Mutating a nanobody against a DUF3617 domain-containing protein

The target was a DUF3617 domain-containing protein from the Telluria group: MLKLPLQLAALSLAGGAGAGDSEPGPYKKAATTYRIYGGSLGDPTVPTVKNKKVAISMEGQAARELFEEIGPDKHDPCMEGSGTRVRFRDKGNVMCSRSKEGEYVCSFGFDLRDGKSIGGSLC

The starting nanobody, numbered sequentially along its chain, was: EVQLVESGGGVVQPGGSLRLSCAASGFTISTNVGYWYRQAAGIERELIASIFPAGGTKYADSVKGRFTISRDNSENTMYLQMNSLRAEDTGLYYCVKIEPNPRRFFFPDQVWGQGTLVTVSS

Modelled complex:
């Protein structure tokens, strides 16, 4: 049984001190949109059994958290000069951005035949 | 009215060169991403070259080292210089523009040209 005065560390569990960091946090909801498609991102077609992919966009707090985890900022020719900061892994297949207005977006994509990461944005 | 018009296609022998042009009207080409796609008969269109507002470029592996994308902002025109052409480069070549979007998860305002035919005969 935790005592309230001394176990502000347990109440500080919401603040992160006490018993906090031996496990990852809970699952969180994420604002996402997606499109299942065939062909390519720039020229999508109706998906078929042999040609199907998914593009996924994530925004809000979830996108900000991912952006913070995949630093540092990298050069992105598409956003150069716009004030948008970009971070990515796997040649852009996992990509997050922060606009100069402070909006965060991440993109991903997969080939649904084999699960290979293929990215979710073209520019 | 926004338009893209390709020109410069034709018949060429393997090893030859062609320069494609993409004349833009109704928008400023330098503030948009420009693309070249190609489509061989019976297959999906392939993105082969990109030029970005600040001037950076990207190429598909199939054309890297042989093709060069460029633009002339004073002429509002984008180009594709194609060297060392091969039979597999035969196809219909399209220019495409997209306004850059920080969200990057959809390309809602793509504008396509009509295409220009390149035939590499061997």
């Amino acid at each position: 049984m935790l005592k309230l005065p001394l176990q502000l560390a347990a109440l500080s569990l919401a603040g992160g001190a006490g018993a906090g960091d031996s496990e990852p946090g809970p699952y969180k909801k994420a604002a996402t949109t997606y499109r299942i498609y065939g062909g390519s991102l720039g020229d999508p077609t109706v998906p078929t059994v042999k040609n199907k992919k998914v593009a996924i966009s994530m925004e809000g707090q979830a996108a900000r958290e991912l952006f913070e985890e995949i630093g540092p900022d990298k050069h992105d020719p598409c956003m150069e000069g716009s004030g948008t900061r970009v971070r990515f892994r796997d040649k852009g297949n996992v990509m997050c951005s922060r606009s100069k207005e402070g909006e965060y977006v991440c993109s991903f994509g997969f080939d649904l035949r084999d699960g290979k990461s293929i990215g979710g944005s073209l520019c | 009215e926004v338009q893209l018009v390709e020109s410069g296609g034709g018949v060429v022998q393997p090893g030859g060169s062609l320069r494609l042009s993409c004349a833009a009207s109704g928008f400023t080409i330098s503030t948009n991403v420009g693309y070249w796609y190609r489509q061989a008969a019976g297959i999906e269109r392939e993105l082969i070259a990109s030029i970005f507002p600040a001037g950076g470029t990207k190429y598909a592996d199939s054309v890297k080292g042989r093709f060069t994308i460029s633009r002339d902002n004073s002429e509002n025109t984008m180009y594709l210089q194609m060297n060392s052409l091969r039979a597999e480069d035969t196809g219909l070549y399209y220019c495409v523009k997209i306004e850059p979007n920080p969200r990057r998860f959809f390309f809602p305002d793509q504008v396509w040209g009509q295409g220009t035919l390149v035939t590499v005969s061997s």

All structures and binding outcomes below were computed, and none was measured.

Round 1 tried F52I and N101V together, written F52->I + N101->V. The binder's F52, in CDR2, lay against target P77, C78 and C123, while its N101, in CDR3, only grazed target M79. Once the pair was introduced, the design became a weaker binder in the prediction, and the starting sequence remained the parent. The variant could not be placed reliably on the target. Losing the broad aromatic face at 52 may have mattered, but neither mutation was tested alone.

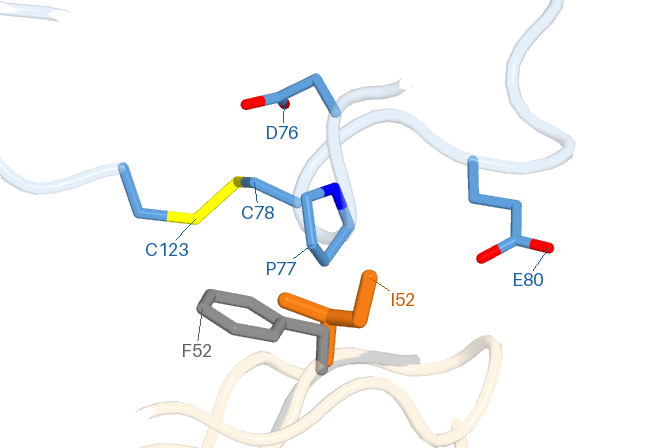
F52->I, with the variant laid onto the parent's pose near target D76, P77, C78, E80 and C123, shows the old side chain in gray, the new one in orange and the target in blue. Here and below, any dashes link polar atoms that lie close in one sampled model; some don't hold up in repeat predictions, and the text doesn't count them.

Round 2 tried Y35->F + F106->Y. In CDR1, Y35 rested on target L122, and in CDR3, F106 rested on target R35. Upon these mutations, the complex was predicted to form more readily, and the variant became the parent. F35 kept the L122 contact, Y106 had no steady partner, and binder I98 now reached target C123. Removing a hydroxyl beside a leucine plausibly gave a better nonpolar match, though this round could not divide the credit.

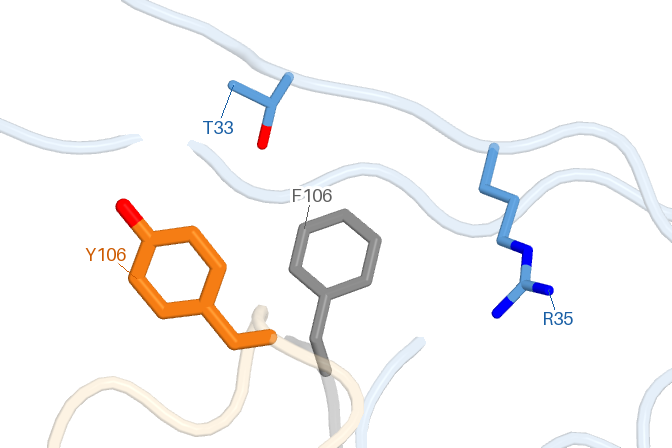
F106->Y is shown with target T33 and R35.

Round 3 made two CDR3 mutations, R103->I + F105->S. Binder R103 formed a salt bridge with target E103, and binder F105 brushed target V105. Should the binder carry both, its affinity was expected to fall sharply, so they were dropped. No dependable pose emerged. The pair removed a positive charge and a large hydrophobic ring from one loop, and either loss could have contributed.

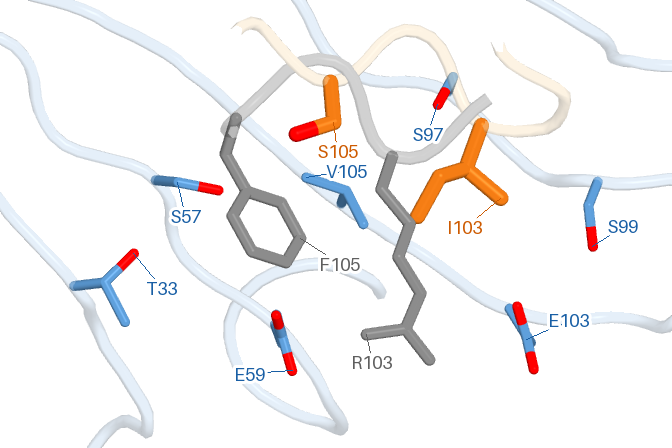
R103->I + F105->S is shown with target T33, S57, E59, S97, S99, E103 and V105.

Round 4 tested F52->I + R104->T. Binder F52 still covered target P77, C78 and C123, and R104 in CDR3 paired with target D76. With these mutations, the modelled association seemed to deteriorate badly, and the parent was kept. Again the binder's position was uncertain. Both variants containing I52 had now lost ground, which cast suspicion on it, although giving up the R104 salt bridge was another possible cause.

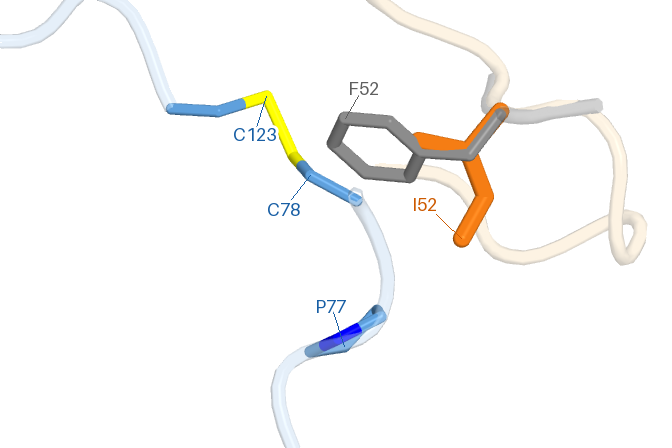
F52->I is shown with target P77, C78 and C123.

Round 5 tested R103->S alone, replacing the binder arginine that paired with target E103. With the serine introduced, predicted affinity fell, and the mutation was set aside. S103 still hydrogen bonded to that glutamate, while binder F35 lost contact with target L122. A neutral hydrogen bond was probably a poor substitute for a charged partner at this acidic spot.

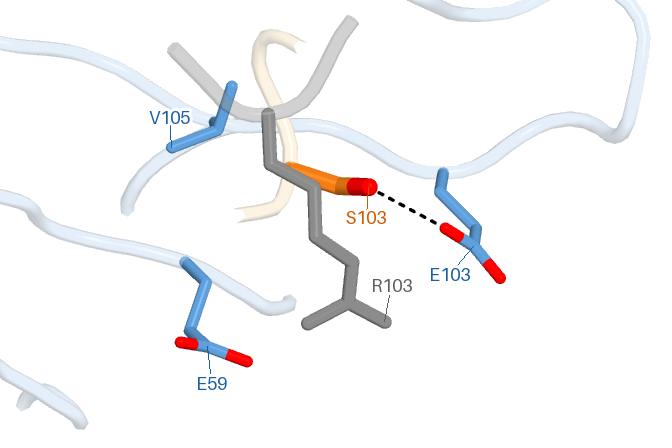
R103->S is shown with target E59, E103 and V105.

Round 6 made I98->A at the base of CDR3, where the isoleucine touched the target's terminal residue, C123. Once alanine was introduced, the design became a much tighter predicted binder and took over as parent. A98 made no steady contact itself, but the pose shifted. Binder K58 gained a salt bridge to target D76, and binder E44 settled against target G39 and hydrogen bonded to its backbone. Binder F35, F52 and F107 lost their packing against target L122, C123 and R35, respectively. The branched side chain may have been holding the binder away from a better overall fit.

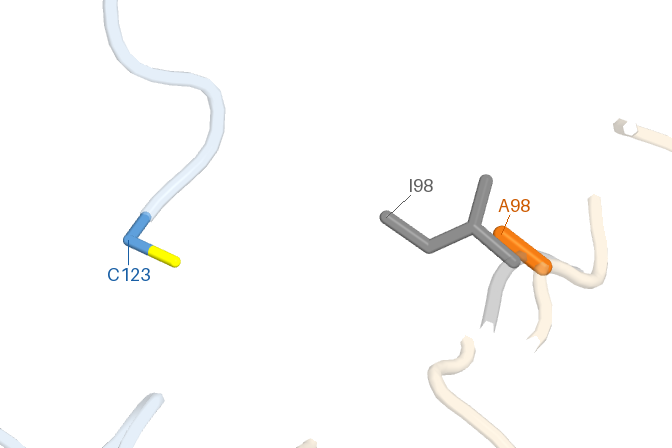
I98->A is shown with target C123.

Round 7 tried the reversion F35->Y, at a binder ring that now only skimmed target L122. Upon this mutation, the modelled complex formed less readily, so F35 stayed. Y35 restored packing with L122, but binder E44 lost its hydrogen bond to target G39, and binder K58 lost its packing and hydrogen bond with target C123. The hydroxyl seemed to carry a cost elsewhere in the interface, which supported phenylalanine at 35, at least in this parent.

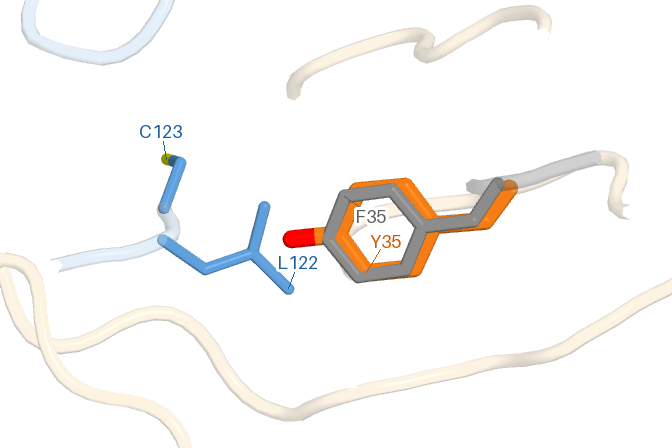
F35->Y is shown with target L122 and C123.

Round 8 combined A54->G + N101->T. A54 in CDR2 sat against target E80, and binder N101 lightly touched target M79. Should the binder carry this pair, its affinity was predicted to fall, and neither was kept. G54 hardly reached E80, T101 remained marginal at M79, and the salt bridge from binder K58 to target D76 disappeared. Glycine may have removed a useful methyl group and loosened CDR2, but a contribution from T101 could not be excluded.

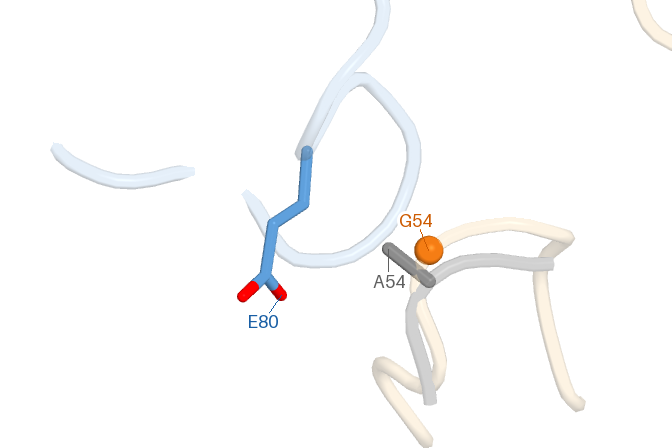
A54->G is shown with target E80.

Round 9 introduced F35->W + Q110->Y. Binder F35 made only glancing contact with target L122, as did Q110 in CDR3 with target G42 and L122. With the larger side chains, the computed association seemed to deteriorate greatly, and the parent stood. W35 pressed against target L122 and C123, and Y110 against G42. However, the pose moved, separating binder K58 from target D76 and P77 and breaking the hydrogen bond from binder E44 to target G39. The added bulk probably gained local packing at the expense of the wider fit.

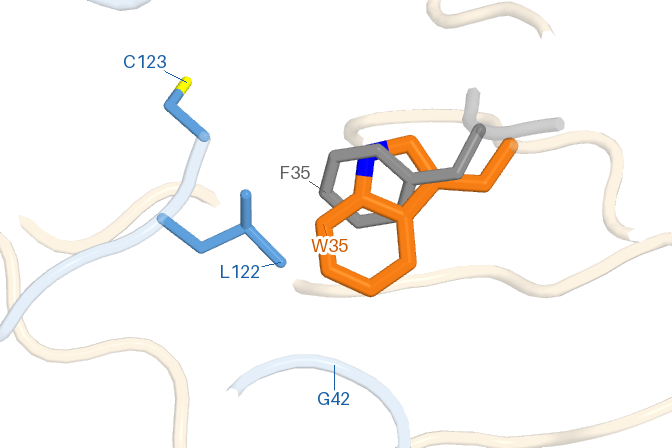
F35->W is shown with target G42, L122 and C123.

Round 10 tested F107->V in CDR3, where the ring lay on target L122 and C123. With valine introduced, predicted affinity fell steeply, and the parent was unchanged. V107 scarcely reached L122, and binder K58 again let go of target D76 and P77. In these surroundings valine was apparently too small to replace the ring, and contacts gained elsewhere did not compensate.

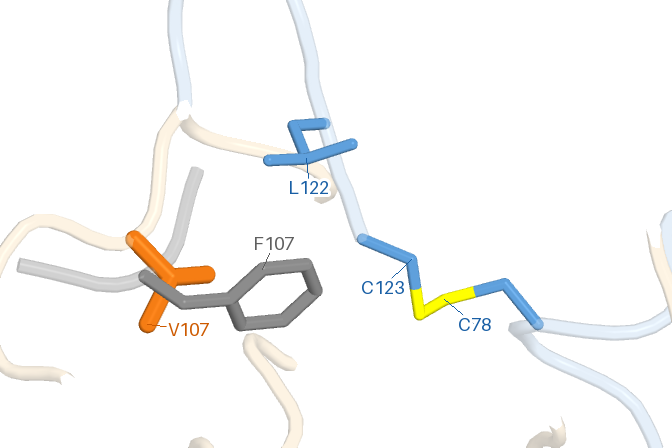
F107->V is shown with target C78, L122 and C123.

Round 11 tried F107->L, replacing the same binder ring over target L122 and C123. Once leucine was introduced, the design became a weaker predicted binder and was discarded, though the drop was smaller than with valine. L107 held L122 but not C123, and binder K58 and F105 also lost C123. In this parent the order of phenylalanine, leucine and valine followed size, suggesting that the target's C-terminus needed hydrophobic cover.

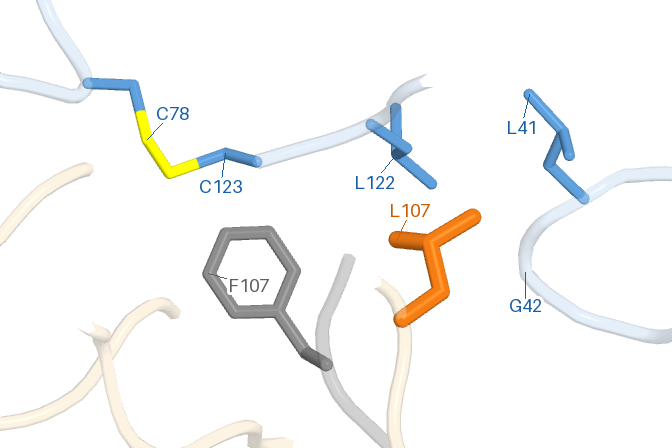
F107->L is shown with target L41, G42, C78, L122 and C123.

Round 12 repeated R103->S on the current parent, whose arginine formed salt bridges with target E101 and E103. Upon the mutation, the complex was predicted to form less readily, and arginine was retained. S103 made only faint contact with target S97, S99, E103 and V105. As in round 5, serine likely lacked the reach and charge that suited these glutamates.

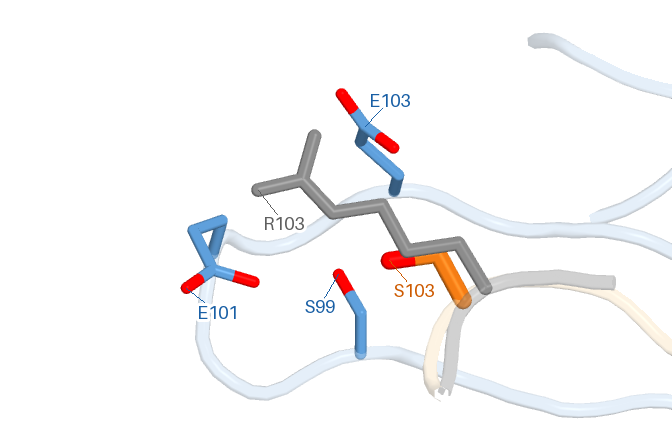
R103->S is shown with target S99, E101 and E103.

Round 13 made K58->N in CDR2. The lysine paired with target D76, leaned on P77 and C123, and hydrogen bonded to the C123 backbone. Should the binder carry asparagine there, its affinity was expected to fall, so lysine stayed. N58 kept the hydrogen bond and lay against target P77, C78 and C123, but the salt bridge was gone, and binder E44 left target G39. Since the packing at 58 survived, the missing charge was the likelier cause.

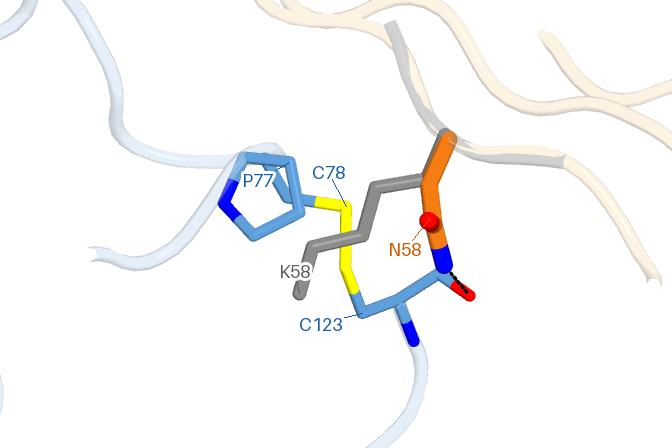
K58->N is shown with target P77, C78 and C123, with the parent laid onto the new pose.

Round 14 changed CDR2 with F52->E + K58->F. Binder F52 rested on target P77 and C78, and binder K58 engaged target D76, P77 and C123. With both mutations, the predicted association seemed to deteriorate severely, and the variant was dropped. It had no trustworthy pose. A carboxylate facing proline and cysteine, together with the loss of a positive charge near D76, plausibly mismatched this nonpolar and acidic surface.

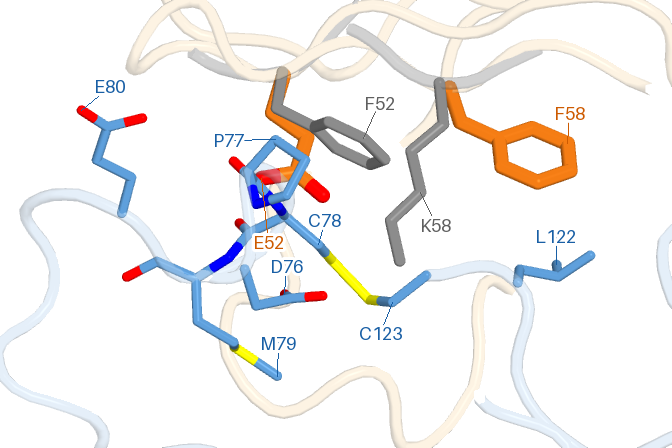
F52->E + K58->F is laid onto the parent's pose beside target D76, P77, C78, M79, E80, L122 and C123.

Round 15 tried R103->S + Q110->L. Binder R103 bridged to target E101 and E103, while binder Q110 grazed target G42 and L122. With the pair introduced, computed affinity fell, and the parent was kept. L110 settled on G42 and binder F35 regained target L122, but S103 made only marginal contacts. The extra nonpolar packing apparently did not repay the lost salt bridges.

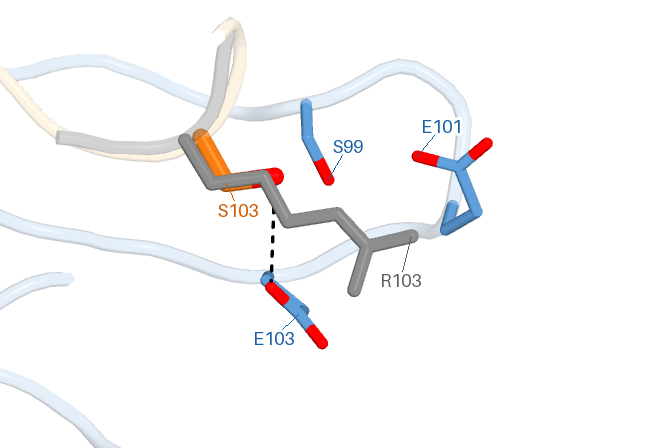
R103->S is shown beside target S99, E101 and E103.

Round 16 combined V33->I + F107->V. V33 in CDR1 had no steady target contact, and binder F107 covered target L122 and C123. Once both were introduced, the design became a tighter predicted binder and the new parent. I33 reached target C123, binder F52 regained it, and V107 moved to target L41. Binder R104 gained a salt bridge to target E103, while binder K58 released C123. Valine alone had been very costly on the same parent, so I33 made the difference, perhaps by taking over the cover of C123. Whether V107 itself helped was unknown, since V33->I was not tested alone.

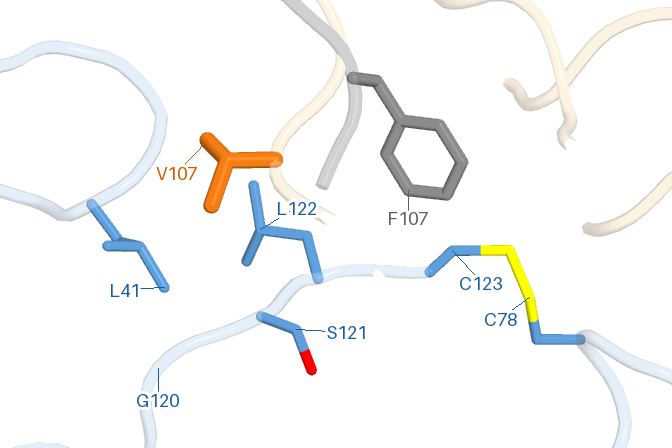
F107->V is shown with target L41, C78, G120, S121, L122 and C123.

Round 17 tested I33->F + F105->L. Binder I33 touched target C123, and binder F105 was nestled among target D76, C78, M79, V86, M95, S97 and C123. Upon these mutations, the modelled complex formed far less readily, and both were rejected. F33 reached target C78 and C123. L105 retained only M79 and M95 of the ring's partners, although its backbone hydrogen bonded to target S121 and L122. Binder D61 also lost its salt bridge to target K91. Leucine may have underfilled the site, or the ring at 33 may have crowded it.

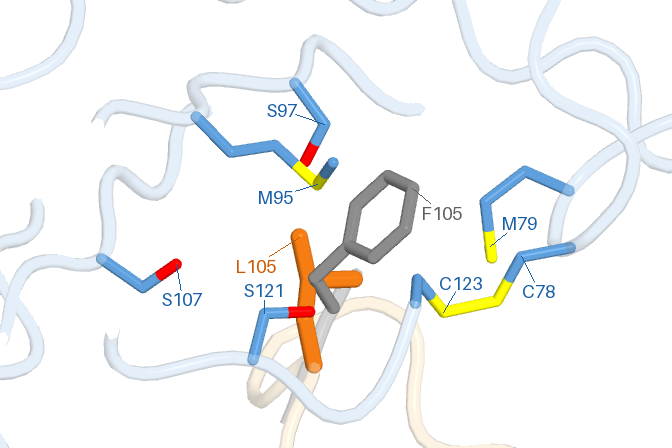
F105->L is shown with target C78, M79, M95, S97, S107, S121 and C123.

The best design was the round 16 variant, carrying V33->I + Y35->F + I98->A + F106->Y + F107->V. It was predicted to bind far better than the start, and its interface was modelled with confidence.

Its sequence was: EVQLVESGGGVVQPGGSLRLSCAASGFTISTNIGFWYRQAAGIERELIASIFPAGGTKYADSVKGRFTISRDNSENTMYLQMNSLRAEDTGLYYCVKAEPNPRRFYVPDQVWGQGTLVTVSS

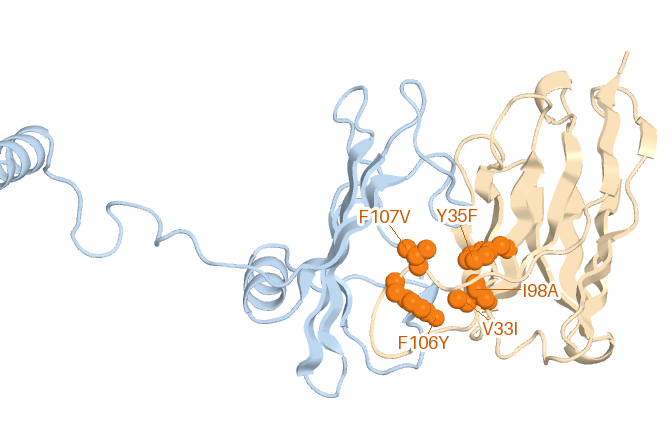
The whole final complex is shown with the target in pale blue, the binder in pale orange and the side chains that differ from the start as orange spheres.

Overall, the predictions favored hydrophobic cover over the target surface formed by P77, C78, M79, M95 and C123. The binder supplied it with aromatic F52 and F105 and aliphatic I33, although those rings were only ever replaced alongside another mutation. Binder Y106 added backbone hydrogen bonds with target L122 and C123, and V107 met target L41. Around this center, the predictions favored long, positive side chains facing target acids: K58 at D76, R103 at E101, and R104 at E59 and E103, with the clearest evidence for K58 and R103. The binder's framework also took part, with E44 at target G39 and N51, R45 and W112 at target D43, and D61 at target K91.

Where size mattered, the predictions favored a small alanine at binder position 98 and phenylalanine over tyrosine at 35. They argued against neutralizing 58 or 103, against the paired mutations that removed the ring at 52 or 105, and against enlarging 35 and 110 together. A smaller side chain at 107 was favored only when isoleucine at 33 was there to meet the target's C-terminus.